# Nanobody variants against the strand and helix surface of HypA

The nanobody covered a surface of hydrogenase maturation factor HypA (Terrabacteria group) formed by several β-strands, one side of a helix and the C-terminal tail. This site offered small hydrophobic patches, exposed backbone and scattered charges. All structures and outcomes described here were predicted by computation, and none was measured in an experiment.

Target sequence: MHEMALVRSIMEVVIEEAEAAGAAEVTAVHLEVGEGRDIVIDLFESLFQFLARGSVAENARVVISAVPYRVRCNRCGEEFHLDFKDRLSQTCLGCGADRDYTLISGNELCINKIEAIPRTW

Starting nanobody sequence: QVQLQESGGGLVQPGGSLRLSCAASGFTVRDATMSWVRQAPGEGREWVSTIRSGGDKTYYADSVEGRFTIARDNVKNTLYLLMDSLKSDDTAVYYCARAVFKPPGPDTIYWGQGTQVTVSS

Predicted structure:
């Protein structure tokens, strides 16, 4: 399971950005995480805080916006949600094309914003 | 578009009380870390108080702890500063502020226009 490595990479960016911006404490990190990442979202905050111990981000909340895995059919242009665990969701709802689509969203792993208490106002 | 509008300032005698309000738009106050910062004439900005996103954890500068209370009303999307036992040293323009970093991005602090509090001795 690579969730620890992903959480570590996010944590390192957050700490670097917060220190460069002069933050005394990071209070929240807002992430967009795509369903296509197949990550256990419930563990993300605990892992983040564990890895961030001793840093400006040690007590930060992690607020996750899940981004649905959505596609556009290459044949008819119909846009729909693709459920990895449901065979029916892999066929275009509009025209019946099988697995002939382009990804619109669902692979995100990015920092939307960092909330902080600056050292200097 | 993020906007912050302070109100509730005025002239008060020492020992008096005031409630400042900061109406917010463009974001949800519950999900934001919000601060009060004040600036006396001829002085630098002084941090006063902060309330963390997602909870009611509050922080106060030593100069105001025990006299001021930061609070929010999530229904009205409004931040408050309840000021009791006011002293002449509390005379300042009070600003509501929010520090947010957006990697990559330059803008880190949103400010309101300020509201004047005057404590006449």
């Amino acid at each position: 399971m690579h969730e620890m490595a992903l959480v570590r990479s996010i944590m390192e960016v957050v700490i670097e950005e917060a220190e460069a911006a002069g933050a005394a404490e990071v209070t929240a990190v807002h992430l967009e995480v795509g369903e296509g990442r197949d990550i256990v979202i419930d563990l993300f905050e605990s892992l983040f805080q564990f890895l961030a111990r001793g840093s400006v981000a040690e007590n930060a909340r992690v607020v996750i916006s899940a981004v649905p895995y959505r596609v556009r059919c290459n044949r008819c242009g119909e846009e729909f949600h693709l459920d990895f665990k449901d065979r029916l969701s892999q066929t275009c709802l509009g025209c019946g094309a099988d697995r002939d689509y382009t990804l619109i969203s669902g692979n995100e792993l990015c920092i939307n914003k960092i909330e902080a208490i600056p050292r200097t106002w | 578009q993020v906007q912050l509008q302070e109100s509730g300032g005025g002239l008060v005698q020492p020992g008096g009380s005031l409630r400042l309000s900061c109406a917010a738009s463009g974001f949800t106050v519950r999900d934001a870390t919000m601060s009060w910062v004040r600036q006396a004439p001829g002085e630098g900005r002084e941090w006063v108080s902060t309330i963390r996103s997602g909870g009611d954890k509050t922080y106060y500068a030593d100069s105001v702890e025990g006299r001021f209370t930061i609070a929010r009303d999530n229904v009205k999307n409004t931040l408050y500063l309840l000021m009791d036992s006011l002293k002449s040293d509390d005379t300042a323009v009070y600003y509501c502020a929010r520090a947010v970093f957006k990697p990559p991005g330059p803008d880190t602090i949103y400010w309101g226009q300020g509201t004047q509090v005057t404590v006449s001795s």

Residues were numbered sequentially along each chain, not by an antibody scheme. Each mutant was made from and compared with the template, the best design up to that point, and its mutations were carried forward only where stated.

## The CDR3 and CDR2 contacts

In A99R+I109M, the original CDR3 alanine had rested on target P118 and the isoleucine on target W121. The mutant underperformed in silico. It docked differently, with R99 against target F80 and L93, and M109 also against L93. The substitutions probably fitted the original site poorly, although their effects could not be separated.

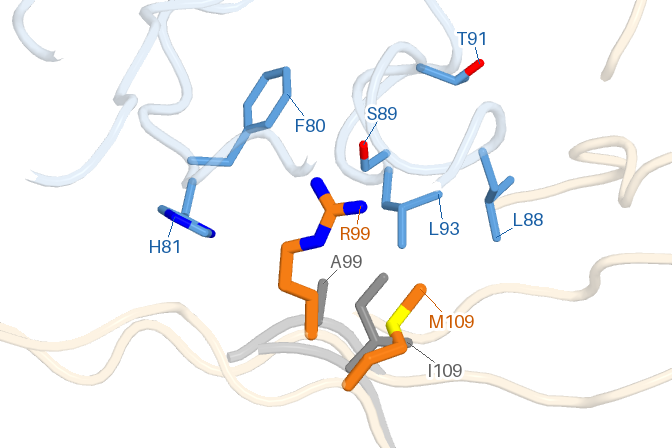
A99R+I109M near target F80 and L93, with the old binder laid onto the new pose, old side chains in gray, new ones in orange and target residues in blue. Each close-up shows one of several predicted models, with close polar atoms joined by dashes; some don't hold up in repeat predictions, and the text doesn't count them.

T50R+Y59I changed two CDR2 residues that lay against target I117, with the tyrosine also hydrogen-bonded to target E25. This pair came out far behind in the prediction, and no reliable binding geometry emerged. A long, charged arginine may have been hard to accommodate beside the hydrophobic I117, but either mutation could have contributed.

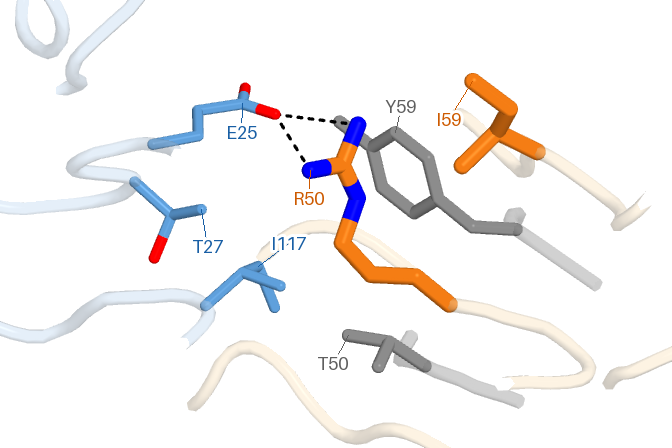
T50R+Y59I with target E25, T27 and I117.

P103R replaced a CDR3 proline that touched target E17, I111 and I114. The mutation was predicted to be tolerated. Arginine kept the contacts with E17 and I111, formed a salt bridge to E17 and made a backbone hydrogen bond with target N112. Loss of the I114 contact and of the salt bridge from binder R98 to target E115 may have offset these gains.

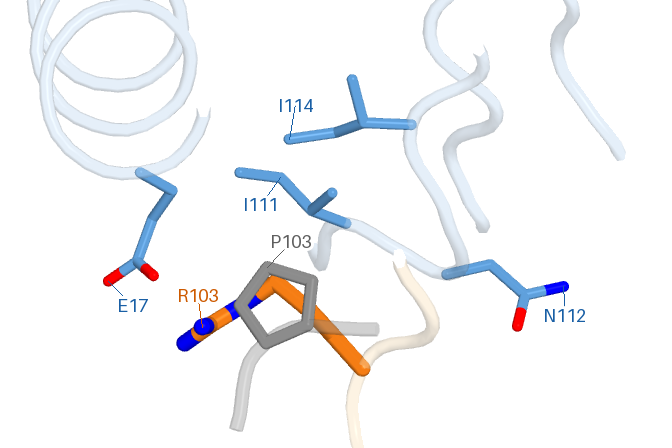
P103R with target E17, I111, N112 and I114.

A99I enlarged the alanine that sat against target P118. The modelled interface deteriorated sharply, and the nanobody could no longer be placed with confidence. Isoleucine branches at its β-carbon, so one possible cause was crowding close to the CDR3 backbone.

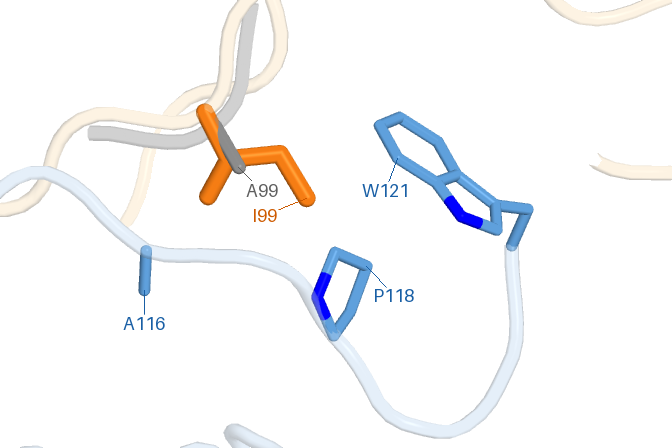
A99I with target A116, P118 and W121.

R52E+R98E reversed two charges. Binder R52 had formed a salt bridge with target E25 and hydrogen bonds to the backbone of target T27 and N59, while binder R98 had paired with target E115 near the like-charged K113. The mutant finished about level with the template in the prediction. E52 still touched T27 but lay near the acidic E25, and E98 made no persistent contact. New hydrogen bonds from binder T33 and S53 to E115, together with relief of the K113 repulsion, may have compensated.

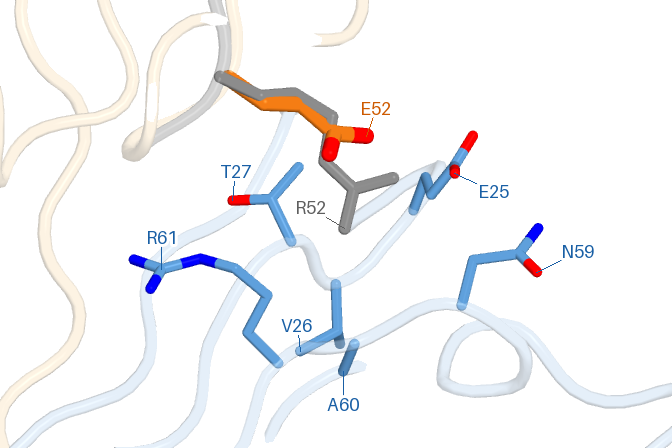
R52E with target E25, T27, N59 and R61.

Y59A+R98G removed the tyrosine ring that met target E25 and I117, along with the arginine that paired with target E115. The combination was predicted to be severely damaging and gave no dependable pose. Because glutamate had been accepted at binder position 98, the lost salt bridge seemed an insufficient explanation. Glycine may have loosened CDR3, or the missing ring may have mattered.

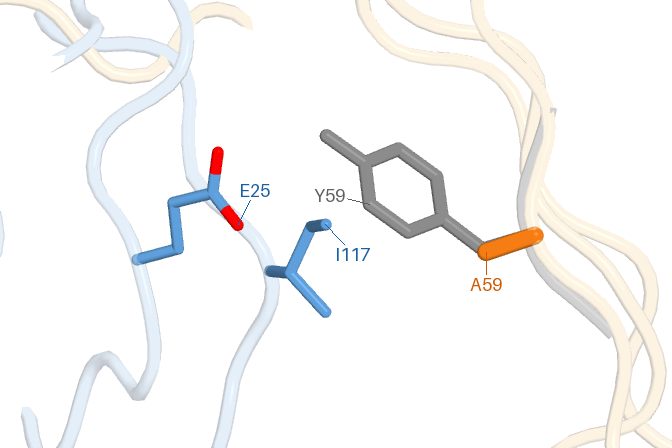
Y59A with target E25 and I117, the mutant laid onto the earlier design's pose.

## The rim and the helix-facing patch

P104Y altered a CDR3 proline that had no consistent contact with HypA. The mutant outperformed the template in silico and took its place. The tyrosine made no lasting contact either. Elsewhere, binder T33 gained a hydrogen bond to target E115, while the binder's R98 salt bridge and some packing on target I114 disappeared. These contacts did not explain the gain, which may have arisen from loop conformation.

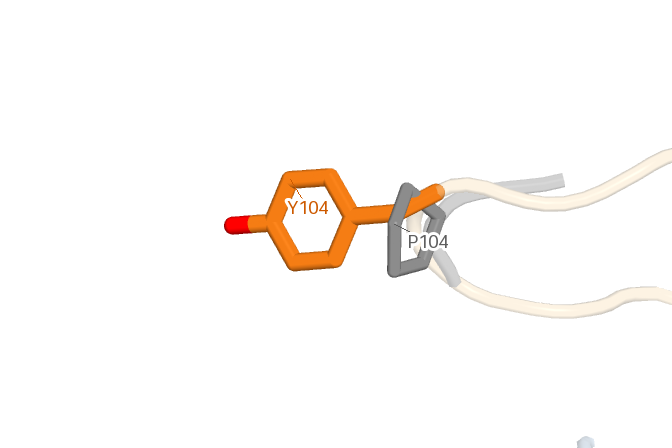
P104Y, with no target residue close enough to be drawn.

G54Y+F101L changed a CDR2 glycine that only grazed target R61 and a CDR3 phenylalanine that lay on target A21, A23 and A116. This mutant was predicted to bind more tightly, and both mutations joined P104Y in the template. Y54 rested on target R61 and V63. L101 fitted among target A18, A21, I114 and A116 and preserved the backbone hydrogen bond to I114. The added aromatic surface or a better aliphatic fit between helix and strand could have been responsible.

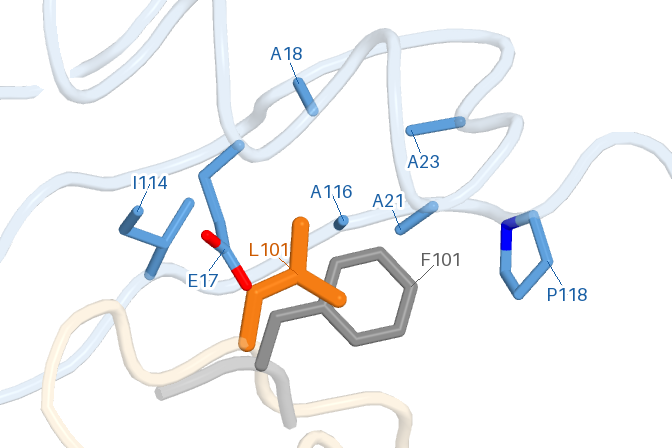
F101L with target A18, A21, A23, I114 and A116.

Y59H exchanged the tyrosine that hydrogen-bonded to target E25 and leaned on target I117. The prediction was essentially unchanged. Histidine held neither contact, which suggested that both were dispensable in this template and that their loss alone might not explain the earlier double mutants at this position.

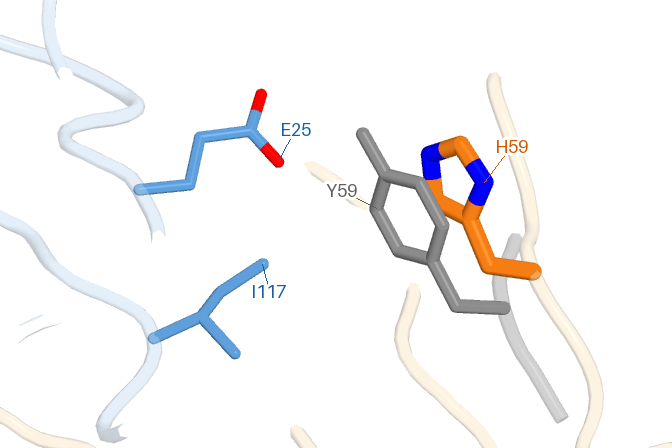
Y59H with target E25 and I117.

## The C-terminal tail and adjoining strands

S35D placed a carboxylate at a CDR1 serine that touched target W121. It underperformed by a wide margin in silico. Aspartate still contacted the tryptophan, so the likely cost was the burial of a negative charge against the indole ring, in a site lined by binder V37, W47 and W111.

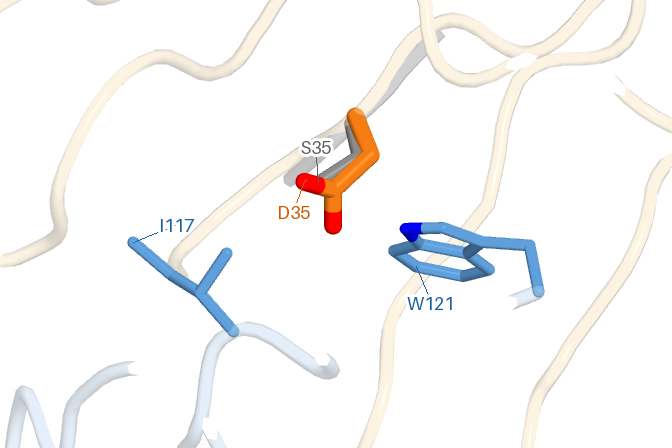
S35D with target I117 and W121.

A99V+L101F altered the alanine that touched target P118 and shared a backbone hydrogen bond with target A116, plus the leucine among target A18, A21, I114 and A116. The modelled interface deteriorated markedly. Both new residues kept those contacts, and V99 also reached target W121, but binder I109 lost its contact with that tryptophan. Valine shares the β-branch of isoleucine, so the result echoed A99I, although the restored phenylalanine could also have contributed.

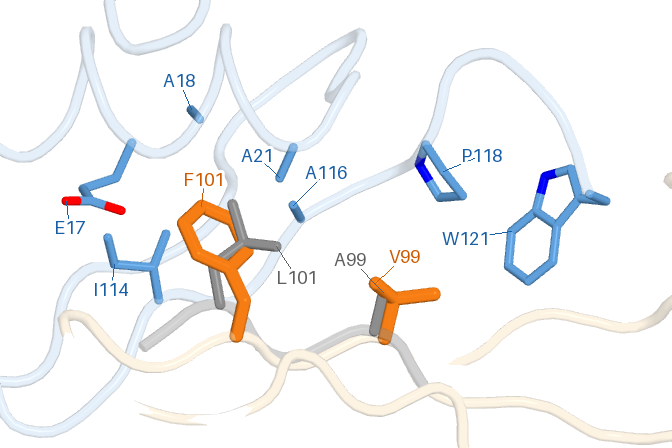
A99V+L101F with target A18, A21, I114, A116, P118 and W121.

In R52K+V100D, the arginine had engaged target E25, T27 and N59, and the valine had lain along target K113. The mutant came out behind in the prediction. K52 kept the E25 salt bridge but lost the hydrogen bonds to the target backbone. D100 only brushed target K113 and I114, forming no salt bridge, and binder R98 lost its pairing with target E115. Trading a nonpolar contact for an unpaired charge was a plausible cost.

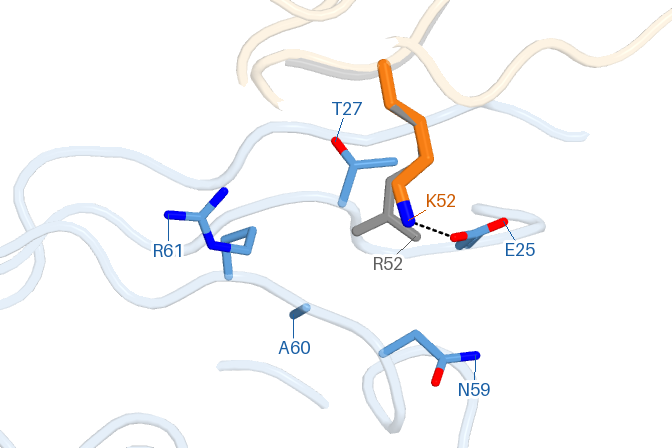
R52K with target E25, T27, N59 and R61.

T33N replaced a CDR1 threonine that hydrogen-bonded to target T27 and touched target I117. Much weaker binding was predicted. Asparagine retained these contacts and added a hydrogen bond to the backbone of target A116, but binder A99 lost its own bond to that residue. Binder R45 and R52 also lost bonds to the target backbone. The longer amide may have intruded on the pairing between CDR3 and the target strand.

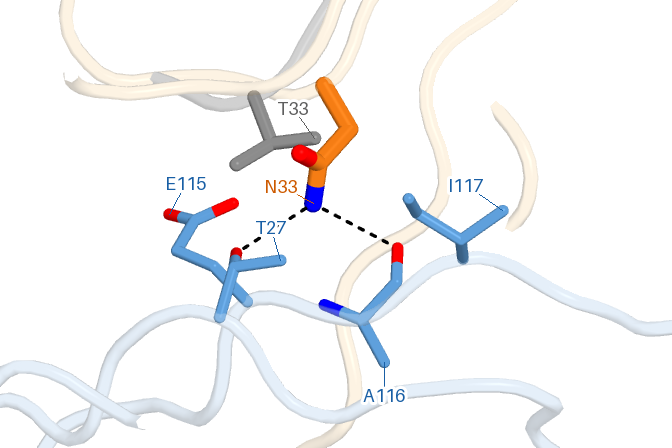
T33N with target T27, E115, A116 and I117.

## The loops across the β-sheet

Y54H+R98G changed the tyrosine lying on target R61 and V63 and the arginine paired with target E115. The mutant fell far behind in the prediction, with no trustworthy placement on HypA. Both mutants containing R98G had thus behaved alike, consistent with glycine making CDR3 too flexible, though neither isolated that mutation.

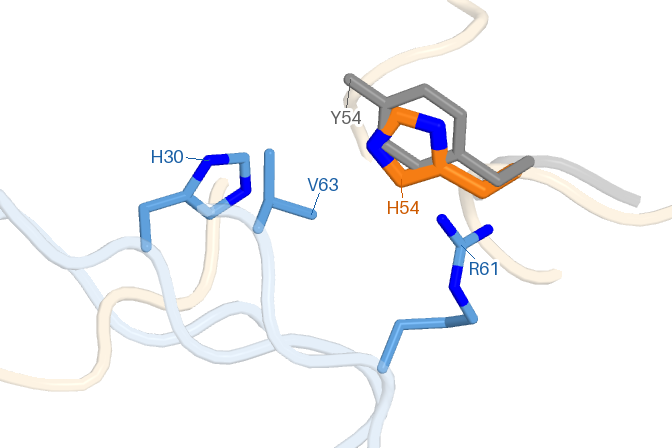
Y54H with target H30, R61 and V63.

R52K alone replaced the arginine that paired with target E25 and bonded to the backbone of target T27 and N59. It performed on a par with the template in silico. Lysine preserved the salt bridge and the packing on T27, so the hydrogen bonds to the backbone appeared unnecessary. This pointed to V100D as the main liability in R52K+V100D.

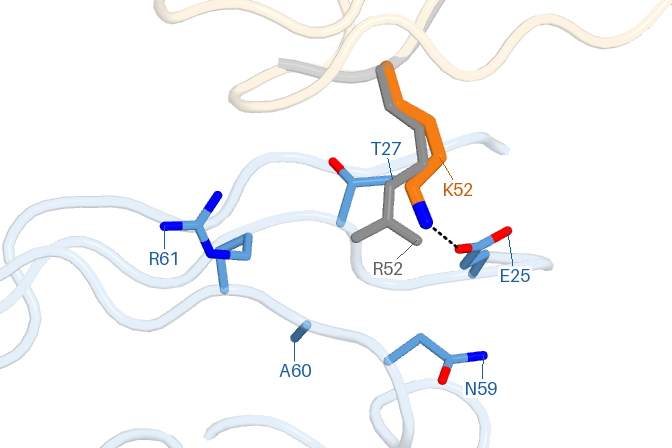
R52K with target E25, T27, N59, A60 and R61.

S35I+S53I replaced two serines, the first against target W121 and the second in marginal contact with target T27 and A28. The pair was predicted to be tolerated. I35 stayed against W121 and I53 reached target A28 and R61, while binder Y54 lost target V63 and binder T33 lost target I117, so gains and losses may have cancelled. Acceptance of isoleucine at position 35 suggested that aspartate had been penalized for its charge rather than its size.

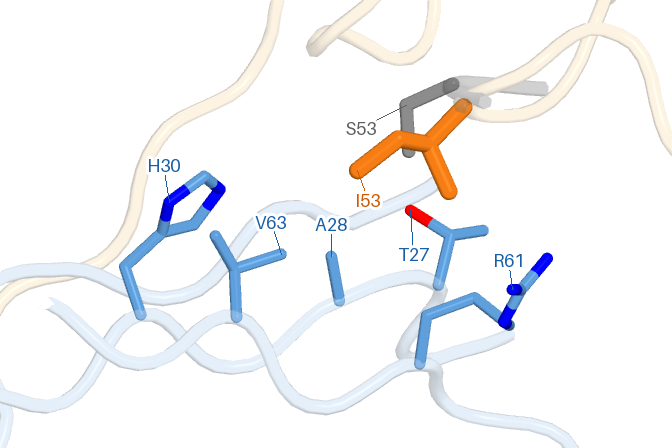
S53I with target T27, A28, H30, R61 and V63.

A99F+K102R changed the alanine beside target A116 and P118 and a lysine that only skimmed target E17, N112 and K113. The modelled interface improved, and both mutations were carried forward. F99 kept the backbone hydrogen bond with A116 and spread across target A23, A116, I117 and P118, whereas R102 remained peripheral. The contacts made F99 the likelier contributor, although it was not tested alone. Unlike valine and isoleucine, phenylalanine is unbranched at the β-carbon and may have reached this patch without crowding the backbone.

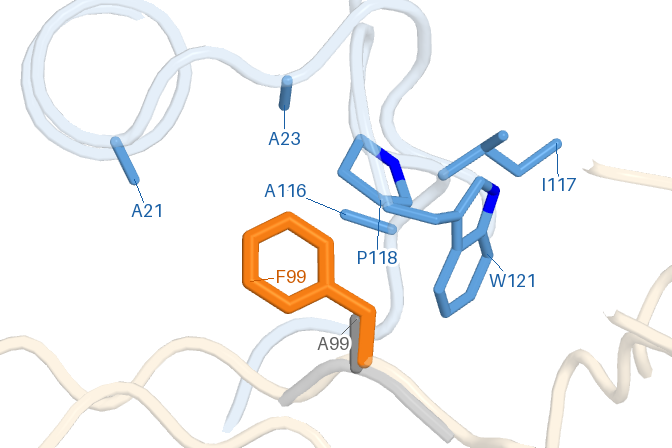
A99F with target A21, A23, A116, I117, P118 and W121.

## The whole interface

The best design carried G54Y+A99F+F101L+K102R+P104Y. It far outperformed the starting nanobody in silico, and its interface was predicted with confidence.

Final nanobody sequence: QVQLQESGGGLVQPGGSLRLSCAASGFTVRDATMSWVRQAPGEGREWVSTIRSYGDKTYYADSVEGRFTIARDNVKNTLYLLMDSLKSDDTAVYYCARFVLRPYGPDTIYWGQGTQVTVSS

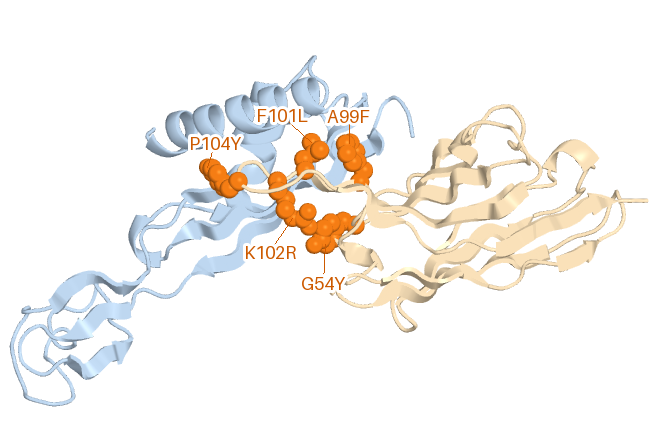
The whole final complex, with the target in pale blue, the binder in pale orange and side chains that differ from the start as orange spheres.

The predictions favored a CDR3 whose backbone paired with target I114 and A116 while its side chains covered the neighboring hydrophobic surface. The best combination had phenylalanine at binder position 99, nonpolar valine at 100 and leucine at 101, with tyrosine preferred to proline at 104 for reasons the contacts left unclear. Across the strands, it had a compact threonine at binder position 33 against target T27 and a tyrosine at 54 over target H30, R61 and V63. Target W121 was held by binder V37, R45, W47, A97, I109 and W111, with an uncharged residue favored at position 35.

Binder positions 52, 53 and 103 accepted substitutions, as did 59 with histidine and 98 with glutamate, so individual salt bridges appeared less important than fit. The predictions argued most directly against aspartate at 35 or 100, asparagine at 33 and β-branching at 99. On the weaker evidence of paired mutations, they also favored avoiding arginine at 50 or 99 and glycine at 98.